Client: What is the target, and where is its site?

Consultant: It is a DUF1844 domain-containing protein from Bdellovibrionales, possibly just one domain of it. The site spans several helices and adjoining loops. Every structure and binding effect we discuss is a prediction, however plausible, and none is measured.

Client: The target sequence is: MDNQSLPANLSTLIMSLASSATVSMGISPHPETEKTEVNKKMAEFNIDLLLTIKEKTTNNLTQEESKLLDTVISQLQTQFIQI

The starting design, a 69-residue minibinder, is: QKITKADLEKLAAEAKAVGAGEGFEEFVRALIRYSDENEDGDLSEDEIEFFYTAAANVIRAYKRRLRNQ

What happens in the first round, with Ala20Leu + Gly23Glu in the binder?

Consultant: It ranks lower than the start, which stays. Binder position 20 lies in a loop and 23 in helix 2. Neither design docks in a reliable way, so contacts cannot explain the difference.

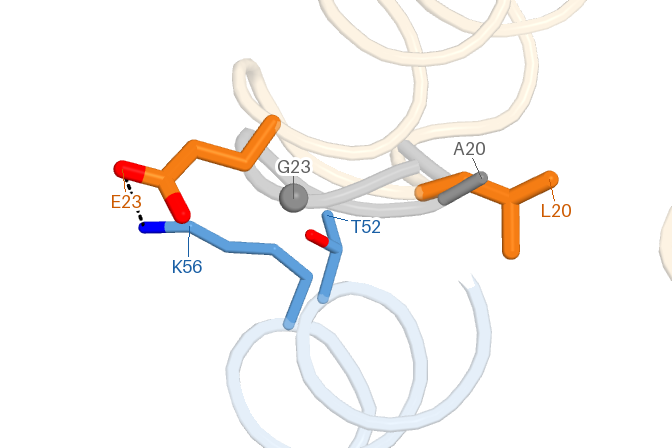
Gly23Glu and Ala20Leu near target Thr52 and Lys56, with the old binder laid onto the new pose, old side chains gray, new ones orange and target residues blue. The close-ups each come from a single predicted structure, whose polar contacts are dashed; the text goes by what most predictions agree on, which may be fewer bonds.

Client: How does Glu47Lys + Arg65Ile fare?

Consultant: That is a predicted loss against the start. Both edits fall in binder helix 3, one reversing a charge and the other trading a charge for a hydrophobic branch. The binder's placement remains uncertain.

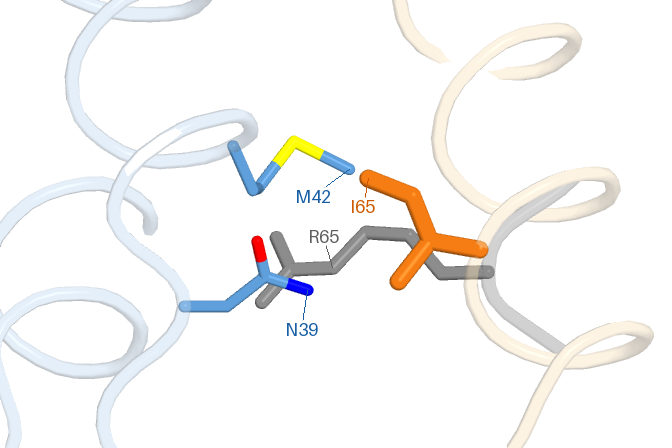
Arg65Ile near target Asn39 and Met42, with the old binder laid onto the new pose.

Client: And Thr53Asn + Tyr62Asp?

Consultant: The pair is computed to be unfavorable. Helix 3 gains an amide and swaps an aromatic ring for a short acid, again with no trustworthy complex to interpret.

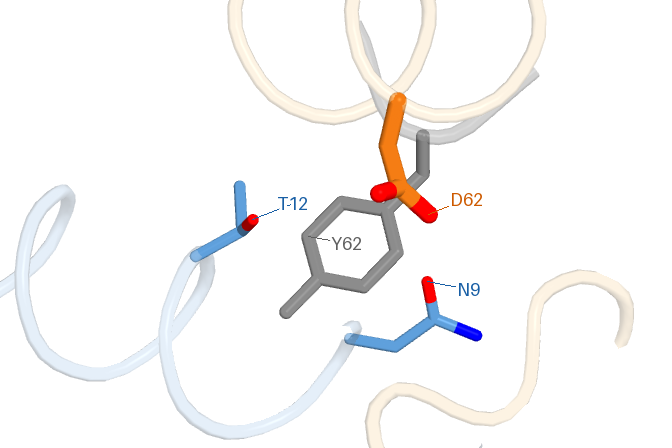
Tyr62Asp near target Asn9 and Thr12, with the old binder laid onto the new pose.

Client: What about Leu43Ala + Ala54Ser?

Consultant: It also ranks below the start. The loop before helix 3 loses hydrophobic bulk and the helix gains a hydroxyl, but no convincing binding mode appears.

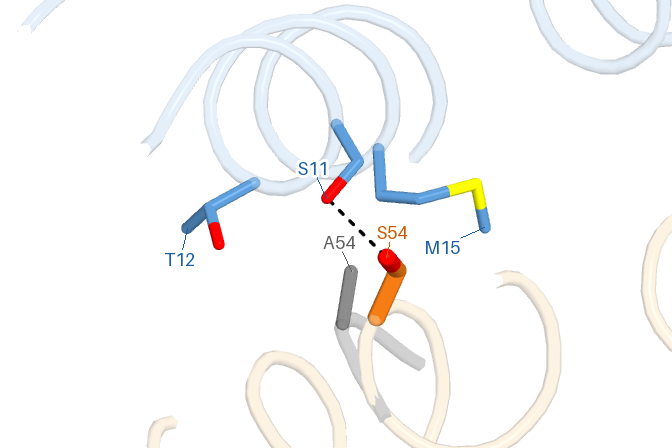
Ala54Ser near target Ser11, Thr12 and Met15, with the old binder laid onto the new pose.

Client: What comes of Phe50Gln + Ala54Thr?

Consultant: A large predicted gain, making this the best design so far. Helix 3 now has a well-defined place. Binder Gln50 hydrogen-bonds to both the side chain and backbone of target Ser19, and rests against Ser19, Val23 and Pro31. Binder Thr54 fits against target Met15, Ala18 and Ser19.

An amide can satisfy polar groups that phenylalanine cannot, and threonine's methyl offers packing that alanine and serine lack. Either could matter, since the edits come together.

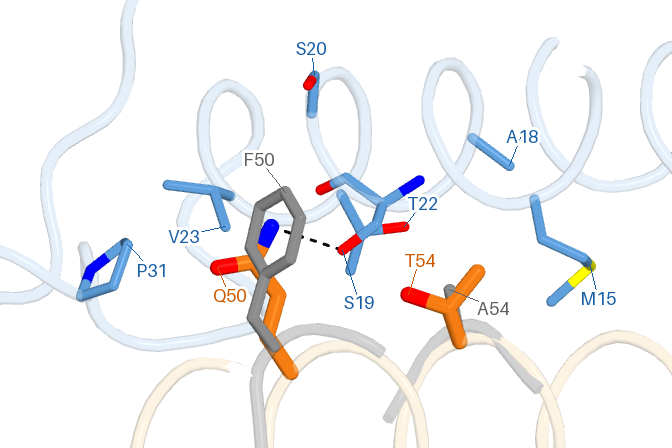
Phe50Gln and Ala54Thr with target Met15, Ala18, Ser19, Ser20, Thr22, Val23 and Pro31.

Client: How about Glu26Asp + Asn57Arg on that design?

Consultant: It is predicted to be very damaging, and is dropped. Binder Glu26 in helix 2 lies against target Pro7, while Asn57 in helix 3 only grazes target Ile27, Gln75 and Gln79. After the edits, the docking is unreliable. Aspartate may be too short, or arginine too long.

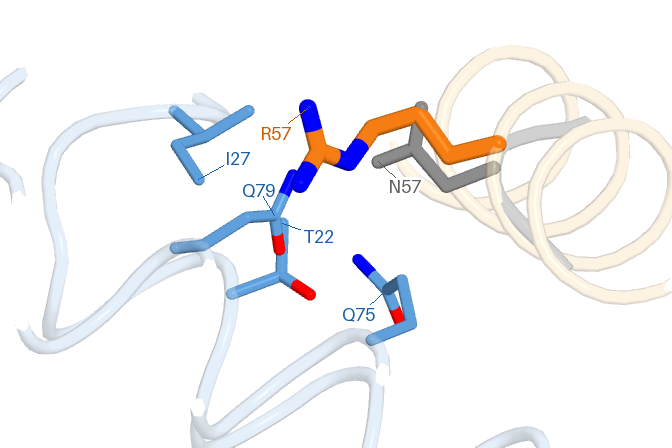
Asn57Arg near target Thr22, Ile27, Gln75 and Gln79, with the variant laid onto the earlier pose.

Client: What does Tyr34Gln + Asp46Ala do?

Consultant: It ranks higher, and both edits carry forward. In helix 2, binder Tyr34 leans on target Ser5 and Leu6; glutamine gives up Leu6 but adds a hydrogen bond to Ser5. In helix 3, binder Asp46 touches target Pro31 but sits near the like charge of target Glu34. Alanine keeps the Pro31 contact without that charge. The new bond, reduced repulsion or both could be responsible.

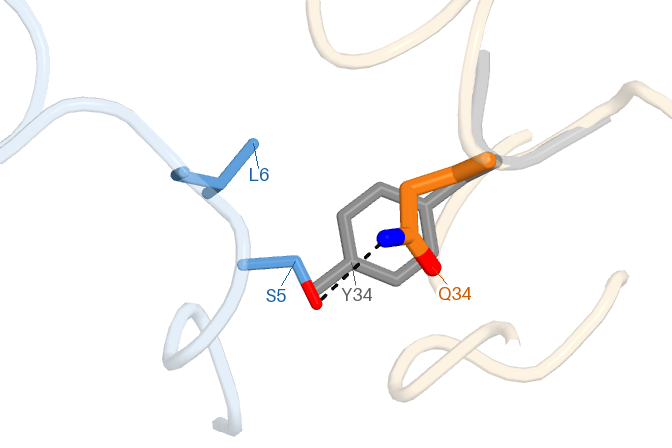
Tyr34Gln with target Ser5 and Leu6.

Client: What is the verdict on Ala20Leu + Val58Met?

Consultant: A large predicted loss, so neither is kept. Binder Ala20 hardly reaches target Glu64, whereas Val58 in helix 3 nestles against target Met15 and Val72. The variant has no dependable placement. Methionine may overfill a space suited to valine, though the leucine could contribute.

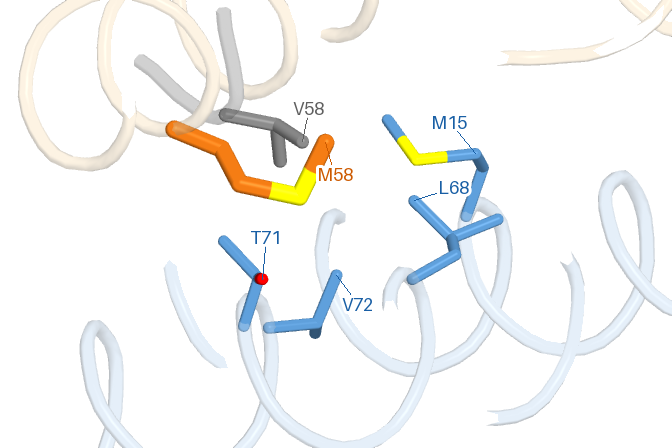
Val58Met near target Met15, Leu68, Thr71 and Val72, with the variant laid onto the earlier pose.

Client: And Ala30Met + Asn57His?

Consultant: This ranks lower than the best design so far. In helix 2, binder Met30 extends alanine's contact with target Leu6 to Pro7. Binder His57 presses on target Ile27, where asparagine merely brushes Gln79.

Elsewhere, binder Glu22 and Arg33 gain hydrogen bonds to target Glu64 and Asn3, respectively. However, the bonds from binder Gly23 and Glu26 to target Asn9 disappear, as does the one from the Phe24 backbone to target Ser11. The added bulk may shift helix 2 at a cost greater than the new packing repays.

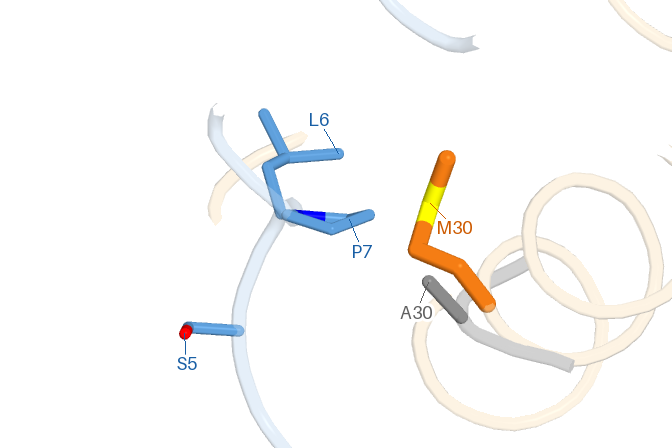
Ala30Met with target Ser5, Leu6 and Pro7.

Client: What if the pairing is Ala20Leu + Ala30Met?

Consultant: That is computed to be strongly unfavorable and is set aside. Binder Ala30 sits against target Leu6 and Ala20 skims Glu64, but enlarging both leaves the complex ill-defined. Met30 still allows docking in the previous round, so methionine alone is not an established cause.

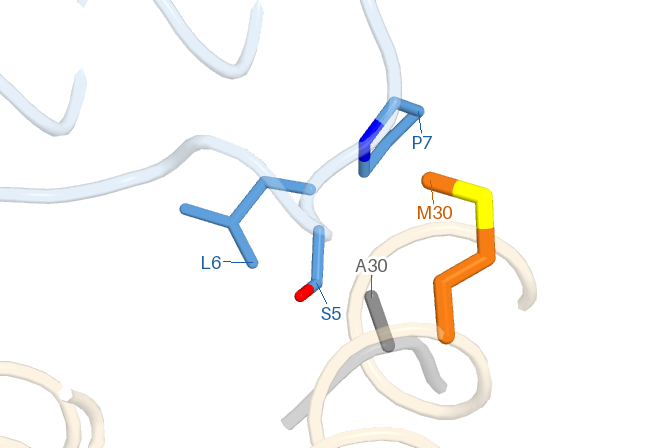
Ala30Met near target Ser5, Leu6 and Pro7, with the variant laid onto the earlier pose.

Client: Where does Asp42Asn + Arg64Glu land?

Consultant: It is predicted to be tolerated, ranking about level, and the best design so far stays. In its loop, binder Asp42 grazes target Asp2, Gln4 and Ser5; asparagine grazes only Ser5. In helix 3, binder Arg64 hydrogen-bonds to target Gln75, while glutamate finds no lasting partner. Binder Gly23 also loses its bond to target Asn9, and Glu47 its contact with Pro31. The contacts do not explain why these losses cost so little.

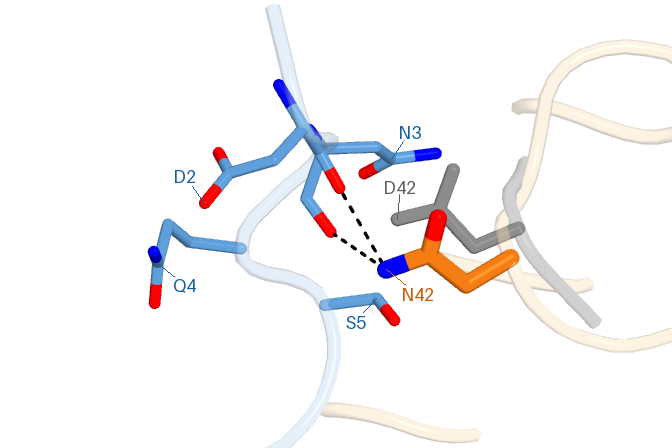
Asp42Asn with target Asp2, Asn3, Gln4 and Ser5.

Client: How does Lys2Pro + Ala20Leu turn out?

Consultant: The pair is predicted to be advantageous and becomes the best design so far. Binder position 2, in a loop, stays clear of the target either way. Binder Leu20 lies against target Lys67 and Leu68, where alanine only skims Glu64. Binder Gln34 gains a hydrogen bond to the target Gln4 backbone, and Arg65 one to Ser74. Meanwhile, binder Glu26 loses its bond to target Asn9, and Tyr62 its bond and packing with Leu68.

Client: So does the leucine deserve the credit?

Consultant: Not by itself. It suits a neighboring leucine and lysine's hydrocarbon stem, yet it appears in three lower-ranking pairs. Those partners may mask a benefit, or proline may help by stiffening the binder.

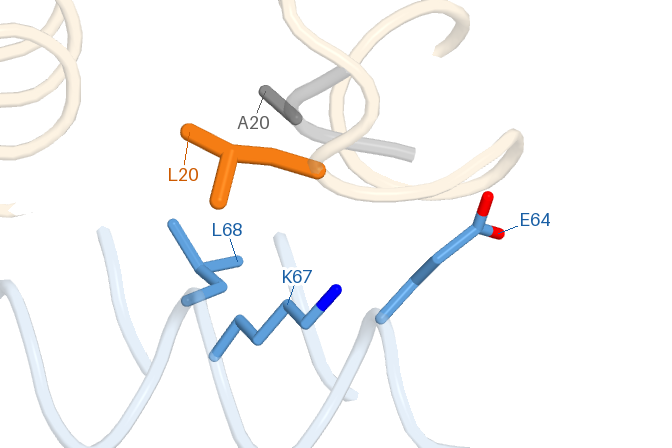
Ala20Leu with target Glu64, Lys67 and Leu68.

Client: What happens with Phe51Leu + Tyr62Phe?

Consultant: It ranks far lower and is discarded. In helix 3, binder Phe51 covers target Leu6, Ser16 and Ser19, and Tyr62 rests on target Lys67 and Thr71. The variant no longer docks convincingly. Leucine may not replace the ring's broad surface, or tyrosine's hydroxyl may matter beside those polar residues.

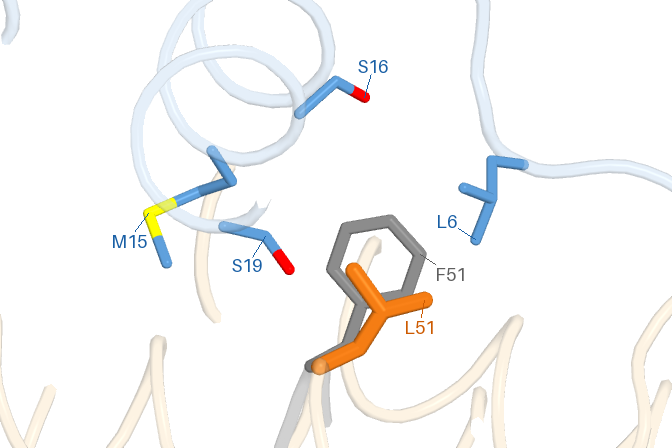
Phe51Leu near target Leu6, Met15, Ser16 and Ser19, with the variant laid onto the earlier pose.

Client: And Glu22Met + Glu37Ile?

Consultant: The predicted loss is large, so both glutamates stay. These helix 2 residues have only glancing contacts, binder Glu22 with target Glu64 and Glu37 with target Asn3, which do not explain why the docking becomes uncertain. Exposed positions may simply prefer polar side chains.

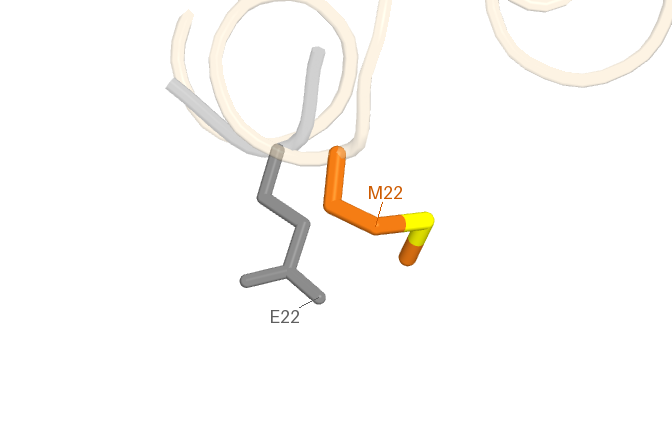
Glu22Met, with the variant laid onto the earlier pose and no target residue close enough to draw.

Client: What about Glu22Met + Ala46Arg?

Consultant: That is predicted to be severely damaging and is not kept. Binder Glu22 is peripheral, and Ala46 sits against target Pro31; with the edits, no reliable complex forms. Arginine might seem suited to the nearby target glutamates, but could crowd Pro31. Met22 is also suspect, being common to both of these rounds.

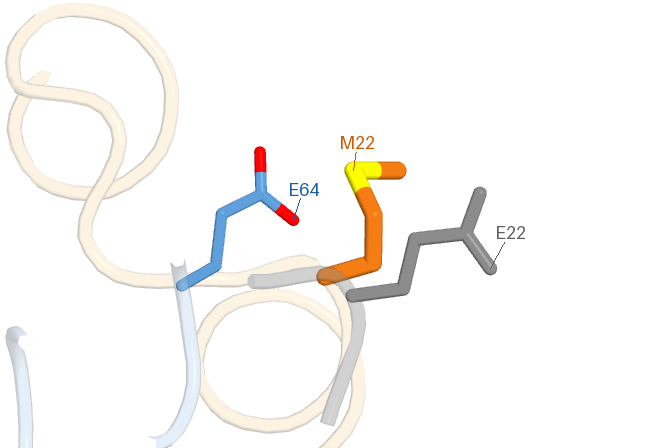
Glu22Met near target Glu64, with the variant laid onto the earlier pose.

Client: How does Gly23Asn + Phe27Glu fare?

Consultant: It ranks much lower, leaving the best design so far unchanged. In helix 2, the binder Gly23 backbone hydrogen-bonds to target Asn9, and Phe27 packs against target Leu6, Thr12 and Met15. The variant's placement is unresolved. Glutamate probably puts a charge on a largely hydrophobic patch, and a side chain at 23 may obstruct the backbone's approach.

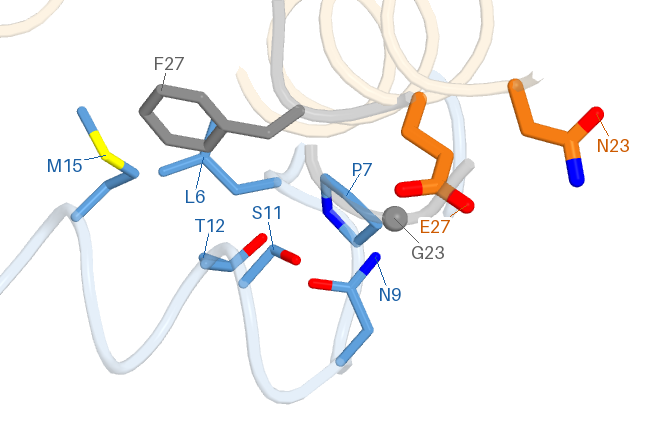
Phe27Glu and Gly23Asn near target Leu6, Pro7, Asn9, Ser11, Thr12 and Met15, with the variant laid onto the earlier pose.

Client: Which design is best overall?

Consultant: The one carrying Lys2Pro + Ala20Leu + Tyr34Gln + Asp46Ala + Phe50Gln + Ala54Thr. It ranks far higher than the start and has a confidently predicted interface.

Its sequence is: QPITKADLEKLAAEAKAVGLGEGFEEFVRALIRQSDENEDGDLSEAEIEQFYTTAANVIRAYKRRLRNQ

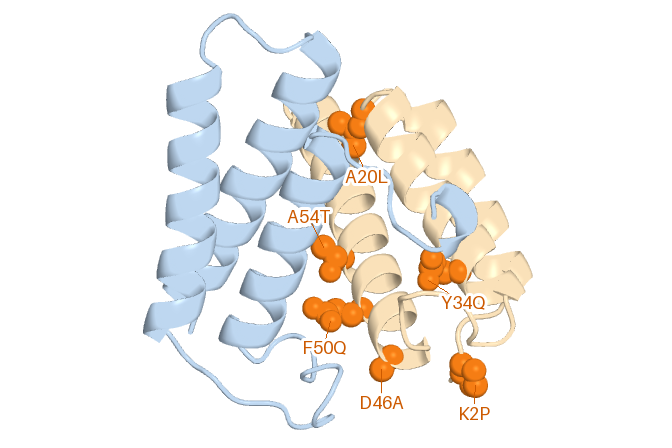
The final complex, with the target pale blue, the binder pale orange and side chains that differ from the start as orange spheres.

Client: What does this target want from a binder?

Consultant: The predictions favor a hydrophobic center over target Leu6 and Met15, supplied by aromatic binder Phe24, Phe27 and Phe51, compact Ala30 and Val58, and Leu43. Around target Ser19, they favor a hydrogen-bonding amide at binder 50 and a small branched residue at 54. Binder Leu20 and Tyr62 cover the target helix bearing Lys67, Leu68 and Thr71.

At the edges, they favor hydrogen bonds from the binder backbone at 23 and 24 to target Asn9 and Ser11, from Gln34 to the Gln4 backbone, and from Arg65 to Ser74. A small, uncharged residue suits binder 46, beside target Pro31.

They argue against charging or shrinking the central aromatics, adding bulk at binder 23, 30, 46, 57 or 58, and making Glu22 or Glu37 hydrophobic. Since every edit comes with a partner, each single-position preference remains an inference.